# Antibody Fv design against an RNA-binding protein from Caballeronia choica

Target, the RNA-binding protein: MADLWMGNVEPGTTDEEIKEFLIKYGFPPFDAIEHIEGDGSRPAVLLTFAGVGPEALRHLQPRVHDMFWKNHKINVQVMKDRSE

Starting Fv: VH: QVQLQESGPGLVKPSQTLSLTCSFSGFSSSSIYSALGWIRQPSGKGLEWLAHIFWDDDKRYNPSLKSRLTISKDTSKNQVSLKITSVTAADTAVYFCARIALYYYKIDDWGQGTLVTVSS VL: DIQMTQSTSSLSASVGDRVTITCRASQDIGLFISWYQQKPGKAVKLLIYYINKLHSGVPSRFSGSGSGTDYTLTISSLQQEDFATYFCLQSLNFQLTFGQGTKLEIK

Co-folded model of the target and the binder:
Amino acid sequence: MADLWMGNVEPGTTDEEIKEFLIKYGFPPFDAIEHIEGDGSRPAVLLTFAGVGPEALRHLQPRVHDMFWKNHKINVQVMKDRSE
Amino acid sequence: QVQLQESGPGLVKPSQTLSLTCSFSGFSSSSIYSALGWIRQPSGKGLEWLAHIFWDDDKRYNPSLKSRLTISKDTSKNQVSLKITSVTAADTAVYFCARIALYYYKIDDWGQGTLVTVSS
Amino acid sequence: DIQMTQSTSSLSASVGDRVTITCRASQDIGLFISWYQQKPGKAVKLLIYYINKLHSGVPSRFSGSGSGTDYTLTISSLQQEDFATYFCLQSLNFQLTFGQGTKLEIK
């Protein structure tokens, strides 16, 4: 199980758009998504992946981190491992 | 139940365009989980990836061959096609159609291959 | 460009032997390696992905290991049907690169 933070996502981006984007760049489908709106100008999502560990996400993260997507440069971070 | 079948010209003259078609079944070319691609193998040599195409029509090409390659798909016919321009003897190979699982980026399914010979 | 090197082009072994085939990447490819089996007249077959995960229907005598730049496919007890050519593949970037292949021949 591992978590991925994806920040600076265009406001109004749907869960399905996020899923399709990540799958295209080689991520497995996420199992849960939590929206983190903050002040609403730079929303983020926290994504949970049940079938992979943080090491898999660390190899995938550079494929999308700092990518320009939907008019924003997205910030993608692998969260700390809960199990190894 | 996934099936991939290549069709090609067999023999092509130098400087001509090589056209290949793959007919497939058992999955949709609109699937967000897969890409369709082409791999070749010259006689007695290794495997060389050429190109693949995504559900949204985005494409990736082998950079050493990119100027000569065009990949396309026809969703209504369940077909994916490859064109290679300005062929030489170096393009003589067995050409494989393949289904690439985007999840882990592995090649789940391969066609049997079709031989194309470039000869005068 | 990421290069994949299988330094052994052919390997002779007997049924029952433990066989090890190696592959080296020109840079750290992490988990993004898979292994394929090719026999004449047969479709190419995926064996192992993500270093050590068996593809569906692949016998448990096949295993994978490695990290960073050095990766290994192991056949724990060679069977008659295992004589074939084996390829590694890196898939870290959208440029897929195969090793040159290792032909496993009967001794």

The site spans two helical regions of the target and an adjoining loop. The starting heavy chain covers Glu20, Ile23 and Lys24 in one helical region, along with the loop's Pro28 and Pro29. The light chain meets Tyr25 and, in the other region, Ala56, His59, Leu60 and Arg63.

Binder residues are marked heavy or light, and unmarked residues belong to the target. Numbering runs sequentially along each chain. All structures and outcomes here are computed predictions, with nothing measured in a lab. Each mutant is built on the best design so far and compared with it.

## CDR-H3 and the surrounding loops

The first mutant combines heavy Leu102→Gly, Tyr103→Leu and Tyr104→Ser with light Phe32→Leu, and it scores below the starting design. Originally, heavy Tyr103 lies against Pro28 and Pro29, and light Phe32 against His59 and Leu60. Losing these rings may cost packing surface, but the mutant cannot be placed reliably on the target, so its contacts are unknown.

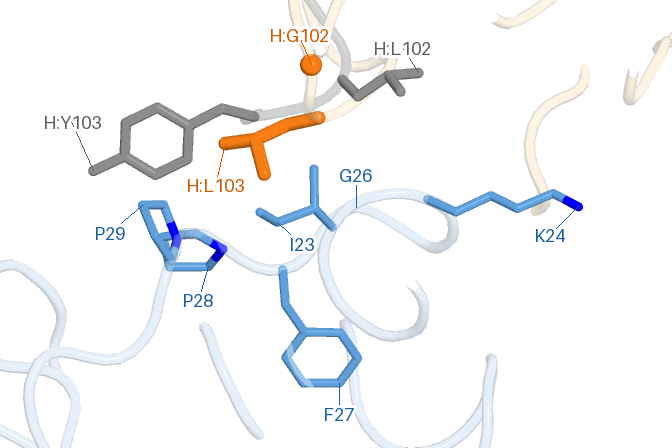
Heavy Tyr103→Leu and Leu102→Gly are overlaid on the earlier pose near Ile23, Pro28 and Pro29, with old side chains gray, new ones orange and target residues blue. In every panel, a dashed line is a polar contact in that particular model; the text counts only contacts that most of the models share.

Heavy Phe54→Trp, Leu102→Gln and Tyr103→Lys, together with light Leu92→Glu, are predicted to impair binding severely. Before the change, heavy Phe54 rests on Lys24 and the backbone of light Leu92 hydrogen-bonds to Arg63. No dependable pose emerges afterward, and the four substitutions cannot be judged separately.

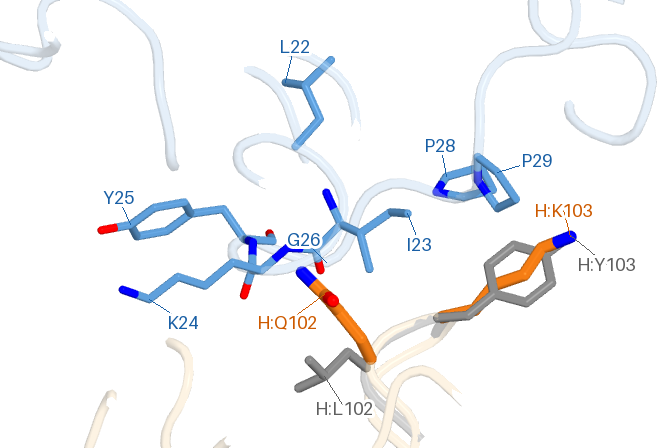
Heavy Leu102→Gln and Tyr103→Lys are laid onto the earlier pose beside Ile23, Lys24, Pro28 and Pro29.

With heavy Leu102→Arg and Tyr104→Ala plus light Gly30→Ser and Phe32→Trp, the Fv scores far below the start. Only light Phe32 makes substantial contact among the original four. A larger ring might crowd His59 and Leu60, though the new pose is too uncertain to show it.

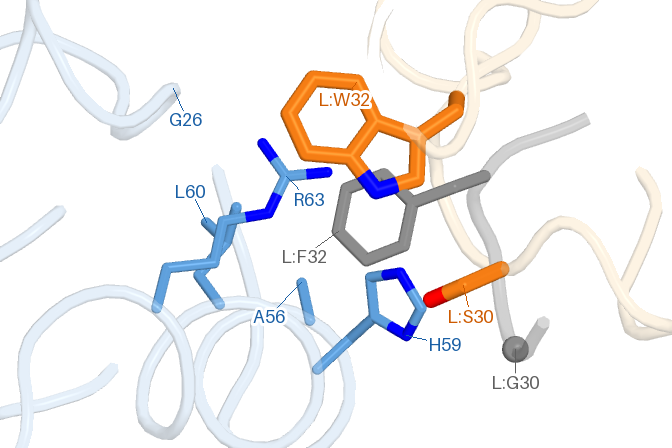
Light Phe32→Trp and Gly30→Ser appear with Ala56, His59, Leu60 and Arg63.

Combining heavy Asp58→Ser and Leu102→Tyr with light Phe32→Ile is predicted to impair binding greatly. Heavy Asp58 forms a salt bridge with Lys24, which neutral serine cannot do. That is one plausible cause among several, since the mutant has no convincing placement.

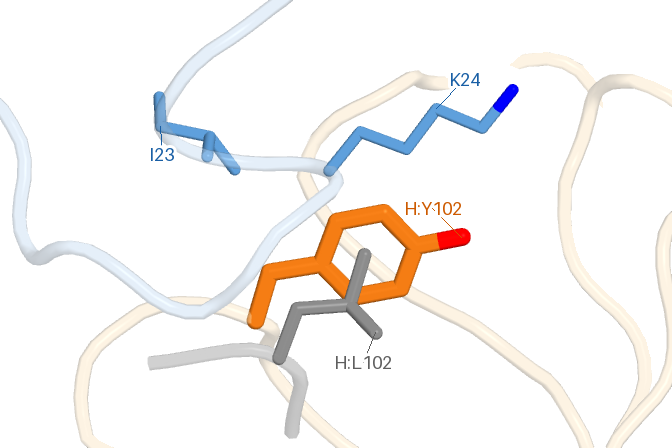
Heavy Leu102→Tyr is shown next to Ile23 and Lys24.

## Around Lys24 and Arg63

Heavy Asp56→Trp, alone in CDR-H2, scores far below the starting design. This aspartate also pairs with the positive charge of Lys24. Tryptophan removes the negative charge and adds bulk, and either could explain why the complex no longer has a well-defined pose.

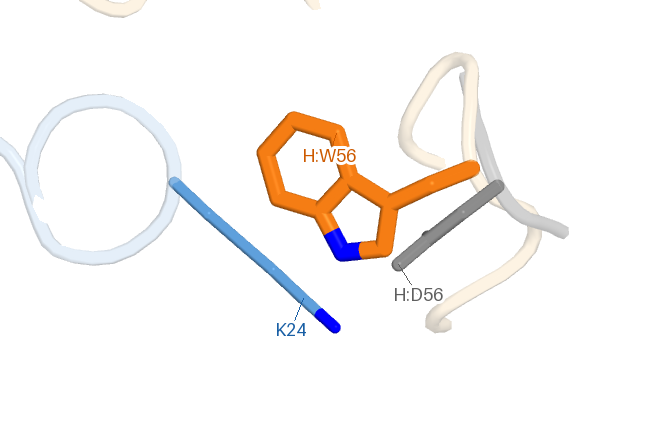
Heavy Asp56→Trp is superimposed on the earlier pose beside Lys24.

Heavy Tyr105→Glu with light Gly30→Ser, Lys53→Arg and Leu92→Asp is predicted to improve binding greatly. Heavy Tyr105 only grazes Arg63, and light Leu92 holds it through the backbone, whereas both new acids form salt bridges with it. Light Ser30 settles against His59, and light Arg53 hydrogen-bonds to the Gly51 backbone, where the lysine has no steady contact. Nearby, light Asn93 gains packing on Arg63 as light Ser91 loses its hydrogen bond there. Charge pairing around the arginine probably contributes, although no substitution is tested alone. All four are carried forward in the best design so far.

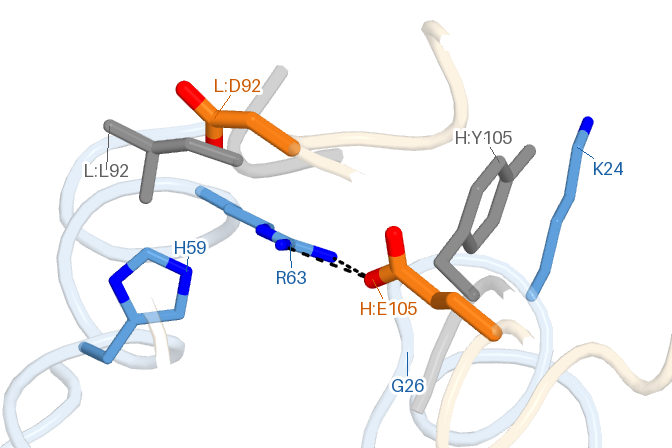
Heavy Tyr105→Glu and light Leu92→Asp are shown with Lys24, Gly26, His59 and Arg63.

## The stretch from Glu20 to Pro29

On this background, heavy Tyr103→Ser scores far below the best design so far. The tyrosine covers Pro28 and Pro29, while serine only brushes them. Heavy Tyr104 picks up Pro28, and light Leu31 replaces light Ser30 against His59. Aromatic rings pack well on proline, and this pose seems to depend on that contact.

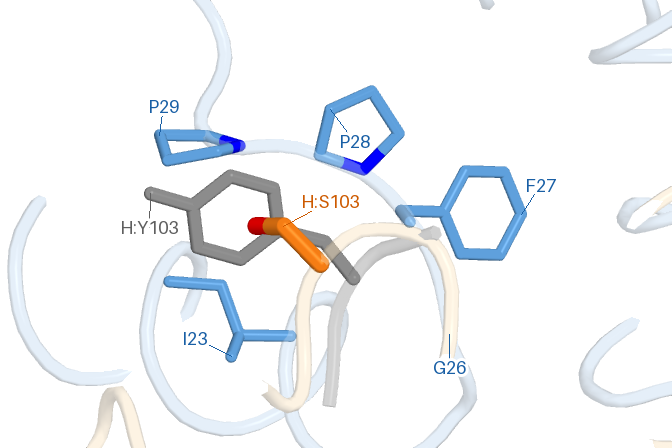
Heavy Tyr103→Ser is shown beside Phe27, Pro28 and Pro29.

Heavy Leu102→Lys is predicted to impair binding strongly. In the best design so far, this leucine rests on Ile23. The new lysine keeps that contact and reaches Lys24, but heavy Phe54 loses its own packing there. A positive charge so near Lys24 is probably unfavorable.

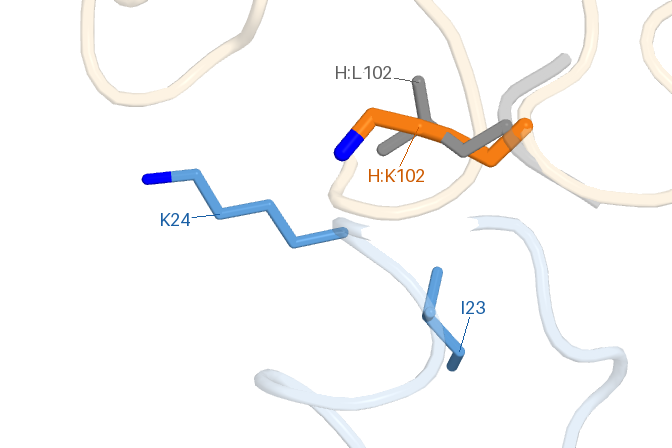
Heavy Leu102→Lys appears alongside Ile23 and Lys24.

A mutant carrying heavy Ile32→His, Tyr33→Leu and Tyr104→Leu with light Asn93→Trp scores far below the best design so far. Heavy His32 adds a hydrogen bond to Glu20, heavy Leu33 stays on Ile23, and light Trp93 adds contact with Tyr25. However, heavy position 104 loses most of its contact with Val52, and light Ser30 leaves His59. These mixed changes do not explain so large a drop.

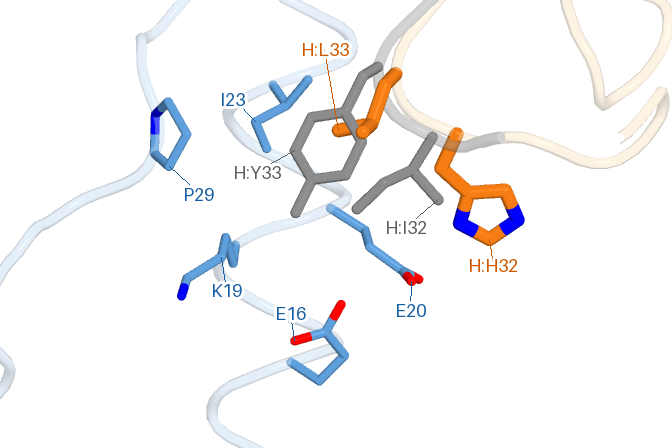
Heavy Ile32→His and Tyr33→Leu are drawn with Glu16, Lys19, Glu20 and Ile23.

Heavy Trp55→His scores about level with the best design so far and is not kept. Both rings lie against Glu20, and histidine also hydrogen-bonds to it. That gain may be offset by heavy Asp56 coming near the like-charged Glu20 and by light Ser30 losing His59.

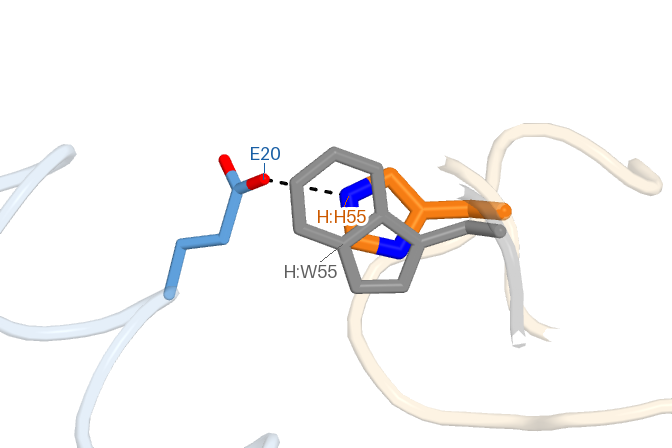
Heavy Trp55→His is shown next to Glu20.

Together, heavy Phe54→Leu, Leu102→Lys and Tyr103→Ser are predicted to impair binding sharply. The original residues cover Lys24, Ile23 and the prolines, respectively, while the mutant has no trustworthy pose. The latter two substitutions each score far below this background alone, so little can be concluded about heavy Leu54.

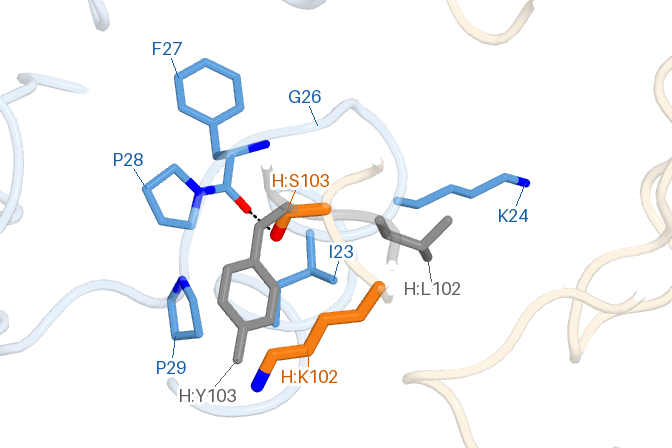
Heavy Tyr103→Ser and Leu102→Lys appear with Ile23, Lys24, Pro28 and Pro29.

Heavy Ile32→Val with light Leu31→Ile and Phe94→Leu scores above the best design so far. Heavy Val32 keeps the contact with Glu20. Light Ile31 holds Ala56 and trades Glu55 for Val52, and light Leu94 lies against Arg63 where the phenylalanine lies against Lys24, Tyr25 and Gly26. The pose shifts as well: heavy Tyr103 moves from Pro28 to Ile23 while keeping Pro29, heavy Tyr104 takes up Pro28, heavy Tyr33 gains Glu20, and light Asn93 loosens from Arg63. The reshaped hydrophobic side chains may jointly let the Fv sit better, and all three are carried forward.

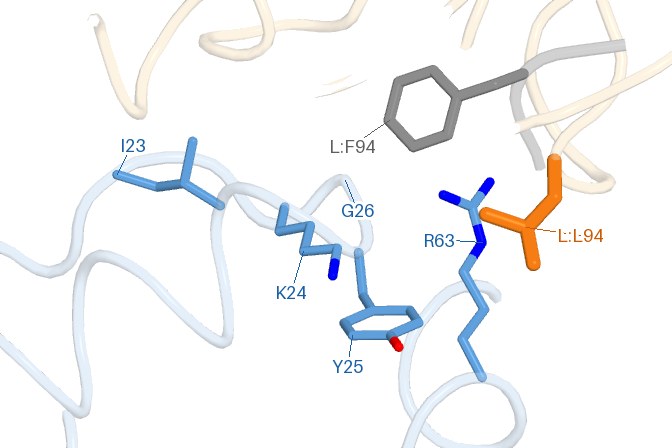
Light Phe94→Leu is shown with Lys24, Tyr25, Gly26 and Arg63.

## The CDR1 and CDR3 loops of both chains

Heavy Tyr33→Arg and Tyr104→Arg plus light Ser91→Gly and Asp92→Tyr are predicted to impair binding severely. In the shifted pose, heavy Tyr33 covers Glu20 and Ile23, and heavy Tyr104 covers both prolines. Both light residues hydrogen-bond to Arg63 through their backbones, and light Asp92 now also bonds to His59. Arginine may suit the nonpolar patches poorly, but the mutant's placement is too doubtful to confirm this.

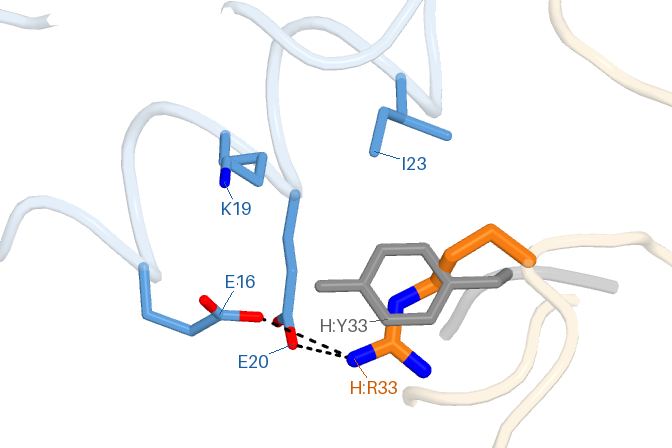
Heavy Tyr33→Arg appears with Glu16, Lys19, Glu20 and Ile23.

The mutant with heavy Tyr103→Val and Glu105→Asn and light Asp28→Asn and Phe32→Tyr scores far below the best design so far. Heavy Val103 retains Ile23 and Pro29, but heavy Asn105 loses the Arg63 salt bridge, although light Asp92 gains one. Light Asn28 scarcely reaches His59, and light Tyr32 gives up Ala56 and His59 while hydrogen-bonding to the Gly26 backbone. The lost heavy-chain charge and thinner packing around His59 may both matter.

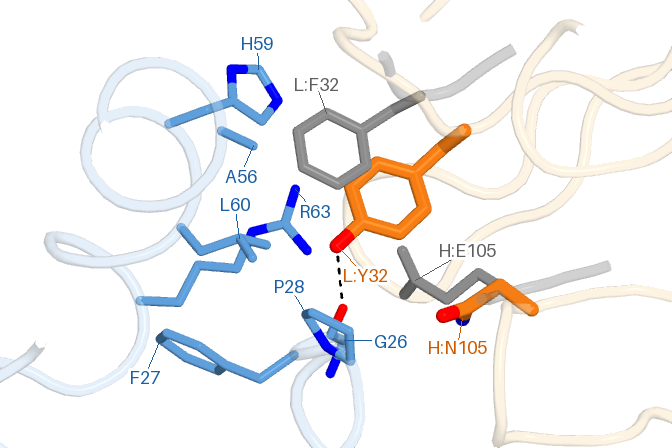
Light Phe32→Tyr and heavy Glu105→Asn are drawn with Gly26, Ala56, His59, Leu60 and Arg63.

Introducing heavy Tyr33→Ser and Tyr104→Phe with light Asn93→Ser is predicted to impair binding. Heavy Ser33 loses Glu20 and only skims Ile23, heavy Phe104 does not hold the prolines, and light Tyr50 leaves Val52. Light position 93 is marginal either way, so lost tyrosine packing is the likelier cause.

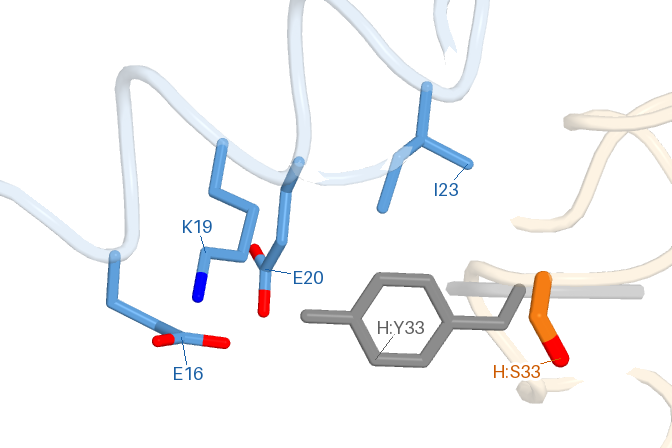
Heavy Tyr33→Ser is shown near Glu16, Lys19, Glu20 and Ile23.

Light Asp28→Tyr alone scores far below the best design so far. The aspartate sits against His59, whereas the tyrosine finds no lasting contact. Farther away, light Ile31 loses Val52, heavy Tyr33 loses Glu20, and heavy Tyr103 returns from Ile23 to Pro28. This suggests that the earlier shift is partly undone.

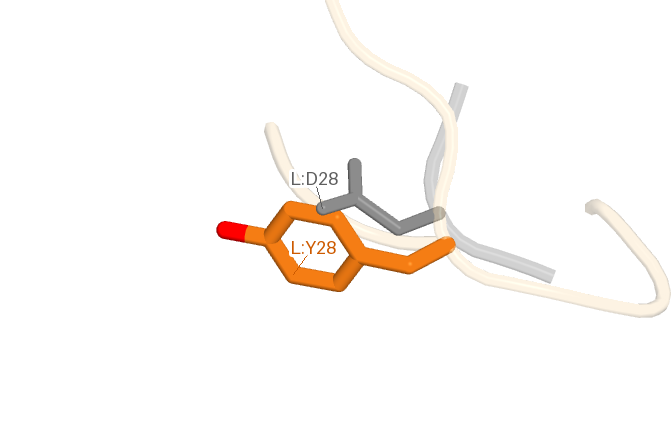
Light Asp28→Tyr is shown with the old binder laid onto the new pose and no target residue near enough to draw.

## The heavy chain at Ile23 and Lys24

Heavy Tyr103→Ser, made on the current background, scores above the best design so far and is kept. Serine retains Ile23 and gives up Pro29, so the contacts alone do not explain the gain. The same substitution scores far below its parent before the pose shifts. With heavy Tyr104 now covering both prolines, the ring at heavy 103 is probably dispensable.

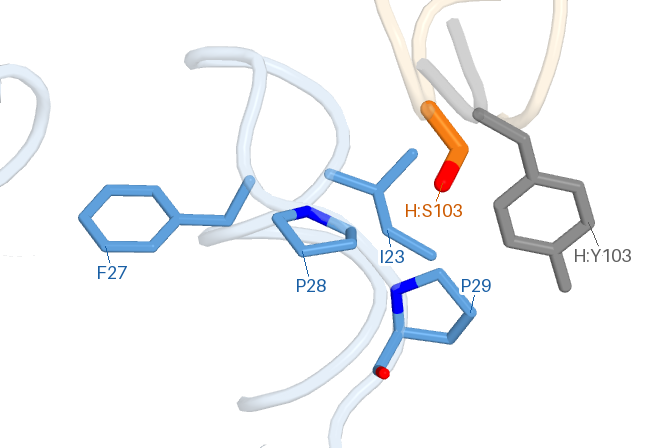
Heavy Tyr103→Ser appears with Ile23, Phe27, Pro28 and Pro29.

Heavy Asp58→Glu leaves predicted binding essentially unchanged and is not adopted. Both acids lie against Lys24 and form a salt bridge with it, which suggests that extra length is tolerated when the charge remains.

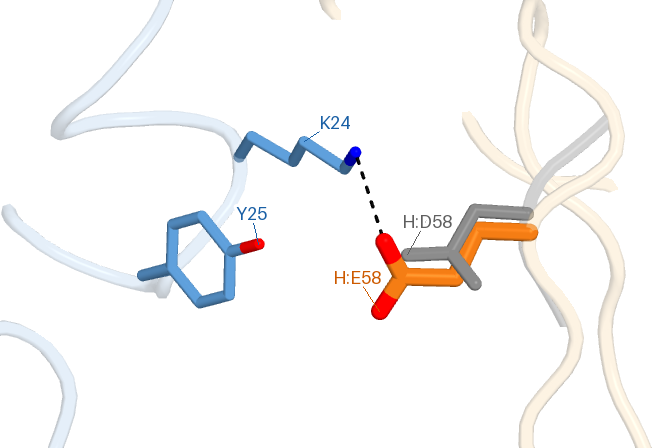
Heavy Asp58→Glu is shown beside Lys24 and Tyr25.

## The whole interface

The best design overall carries heavy Ile32→Val, Tyr103→Ser and Tyr105→Glu, with light Gly30→Ser, Leu31→Ile, Lys53→Arg, Leu92→Asp and Phe94→Leu. It scores far above the start, and its interface is predicted with confidence.

Final Fv: VH: QVQLQESGPGLVKPSQTLSLTCSFSGFSSSSVYSALGWIRQPSGKGLEWLAHIFWDDDKRYNPSLKSRLTISKDTSKNQVSLKITSVTAADTAVYFCARIALSYEKIDDWGQGTLVTVSS VL: DIQMTQSTSSLSASVGDRVTITCRASQDISIFISWYQQKPGKAVKLLIYYINRLHSGVPSRFSGSGSGTDYTLTISSLQQEDFATYFCLQSDNLQLTFGQGTKLEIK

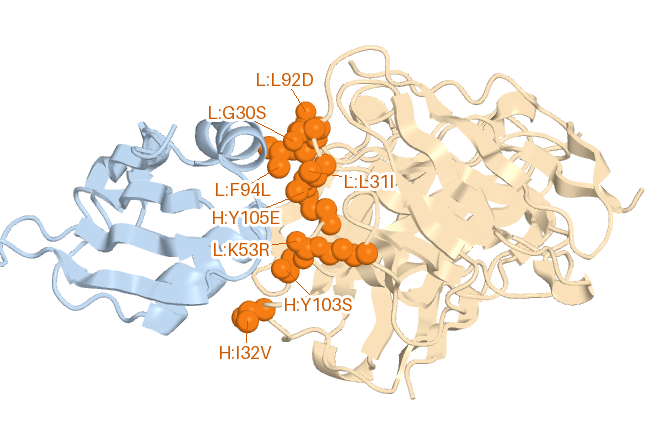
The final complex shows the target in pale blue, the binder in pale orange and the side chains that differ from the start as orange spheres.

The predictions favor acids facing the site's positive charges: heavy Asp56 and either Asp or Glu at heavy 58 for Lys24, and heavy Glu105 for Arg63. Around these, they favor hydrophobic packing, with heavy Tyr33 and Leu102 on Ile23, heavy Phe54 on Lys24, heavy Tyr104 on the prolines, light Ile31 and Phe32 across Val52, Ala56, His59 and Leu60, and light Leu94 on Arg63. Short polar side chains at light 28, 30 and 92 border His59, and light Arg53 reaches the Gly51 backbone. Many of these preferences rest on combined substitutions.

The clearest things to avoid, judging by single substitutions, are tryptophan at heavy 56, lysine at heavy 102 and tyrosine at light 28. At heavy 103, the predictions favor tyrosine in the earlier pose and serine in the shifted one, where heavy Tyr104 covers both Pro28 and Pro29.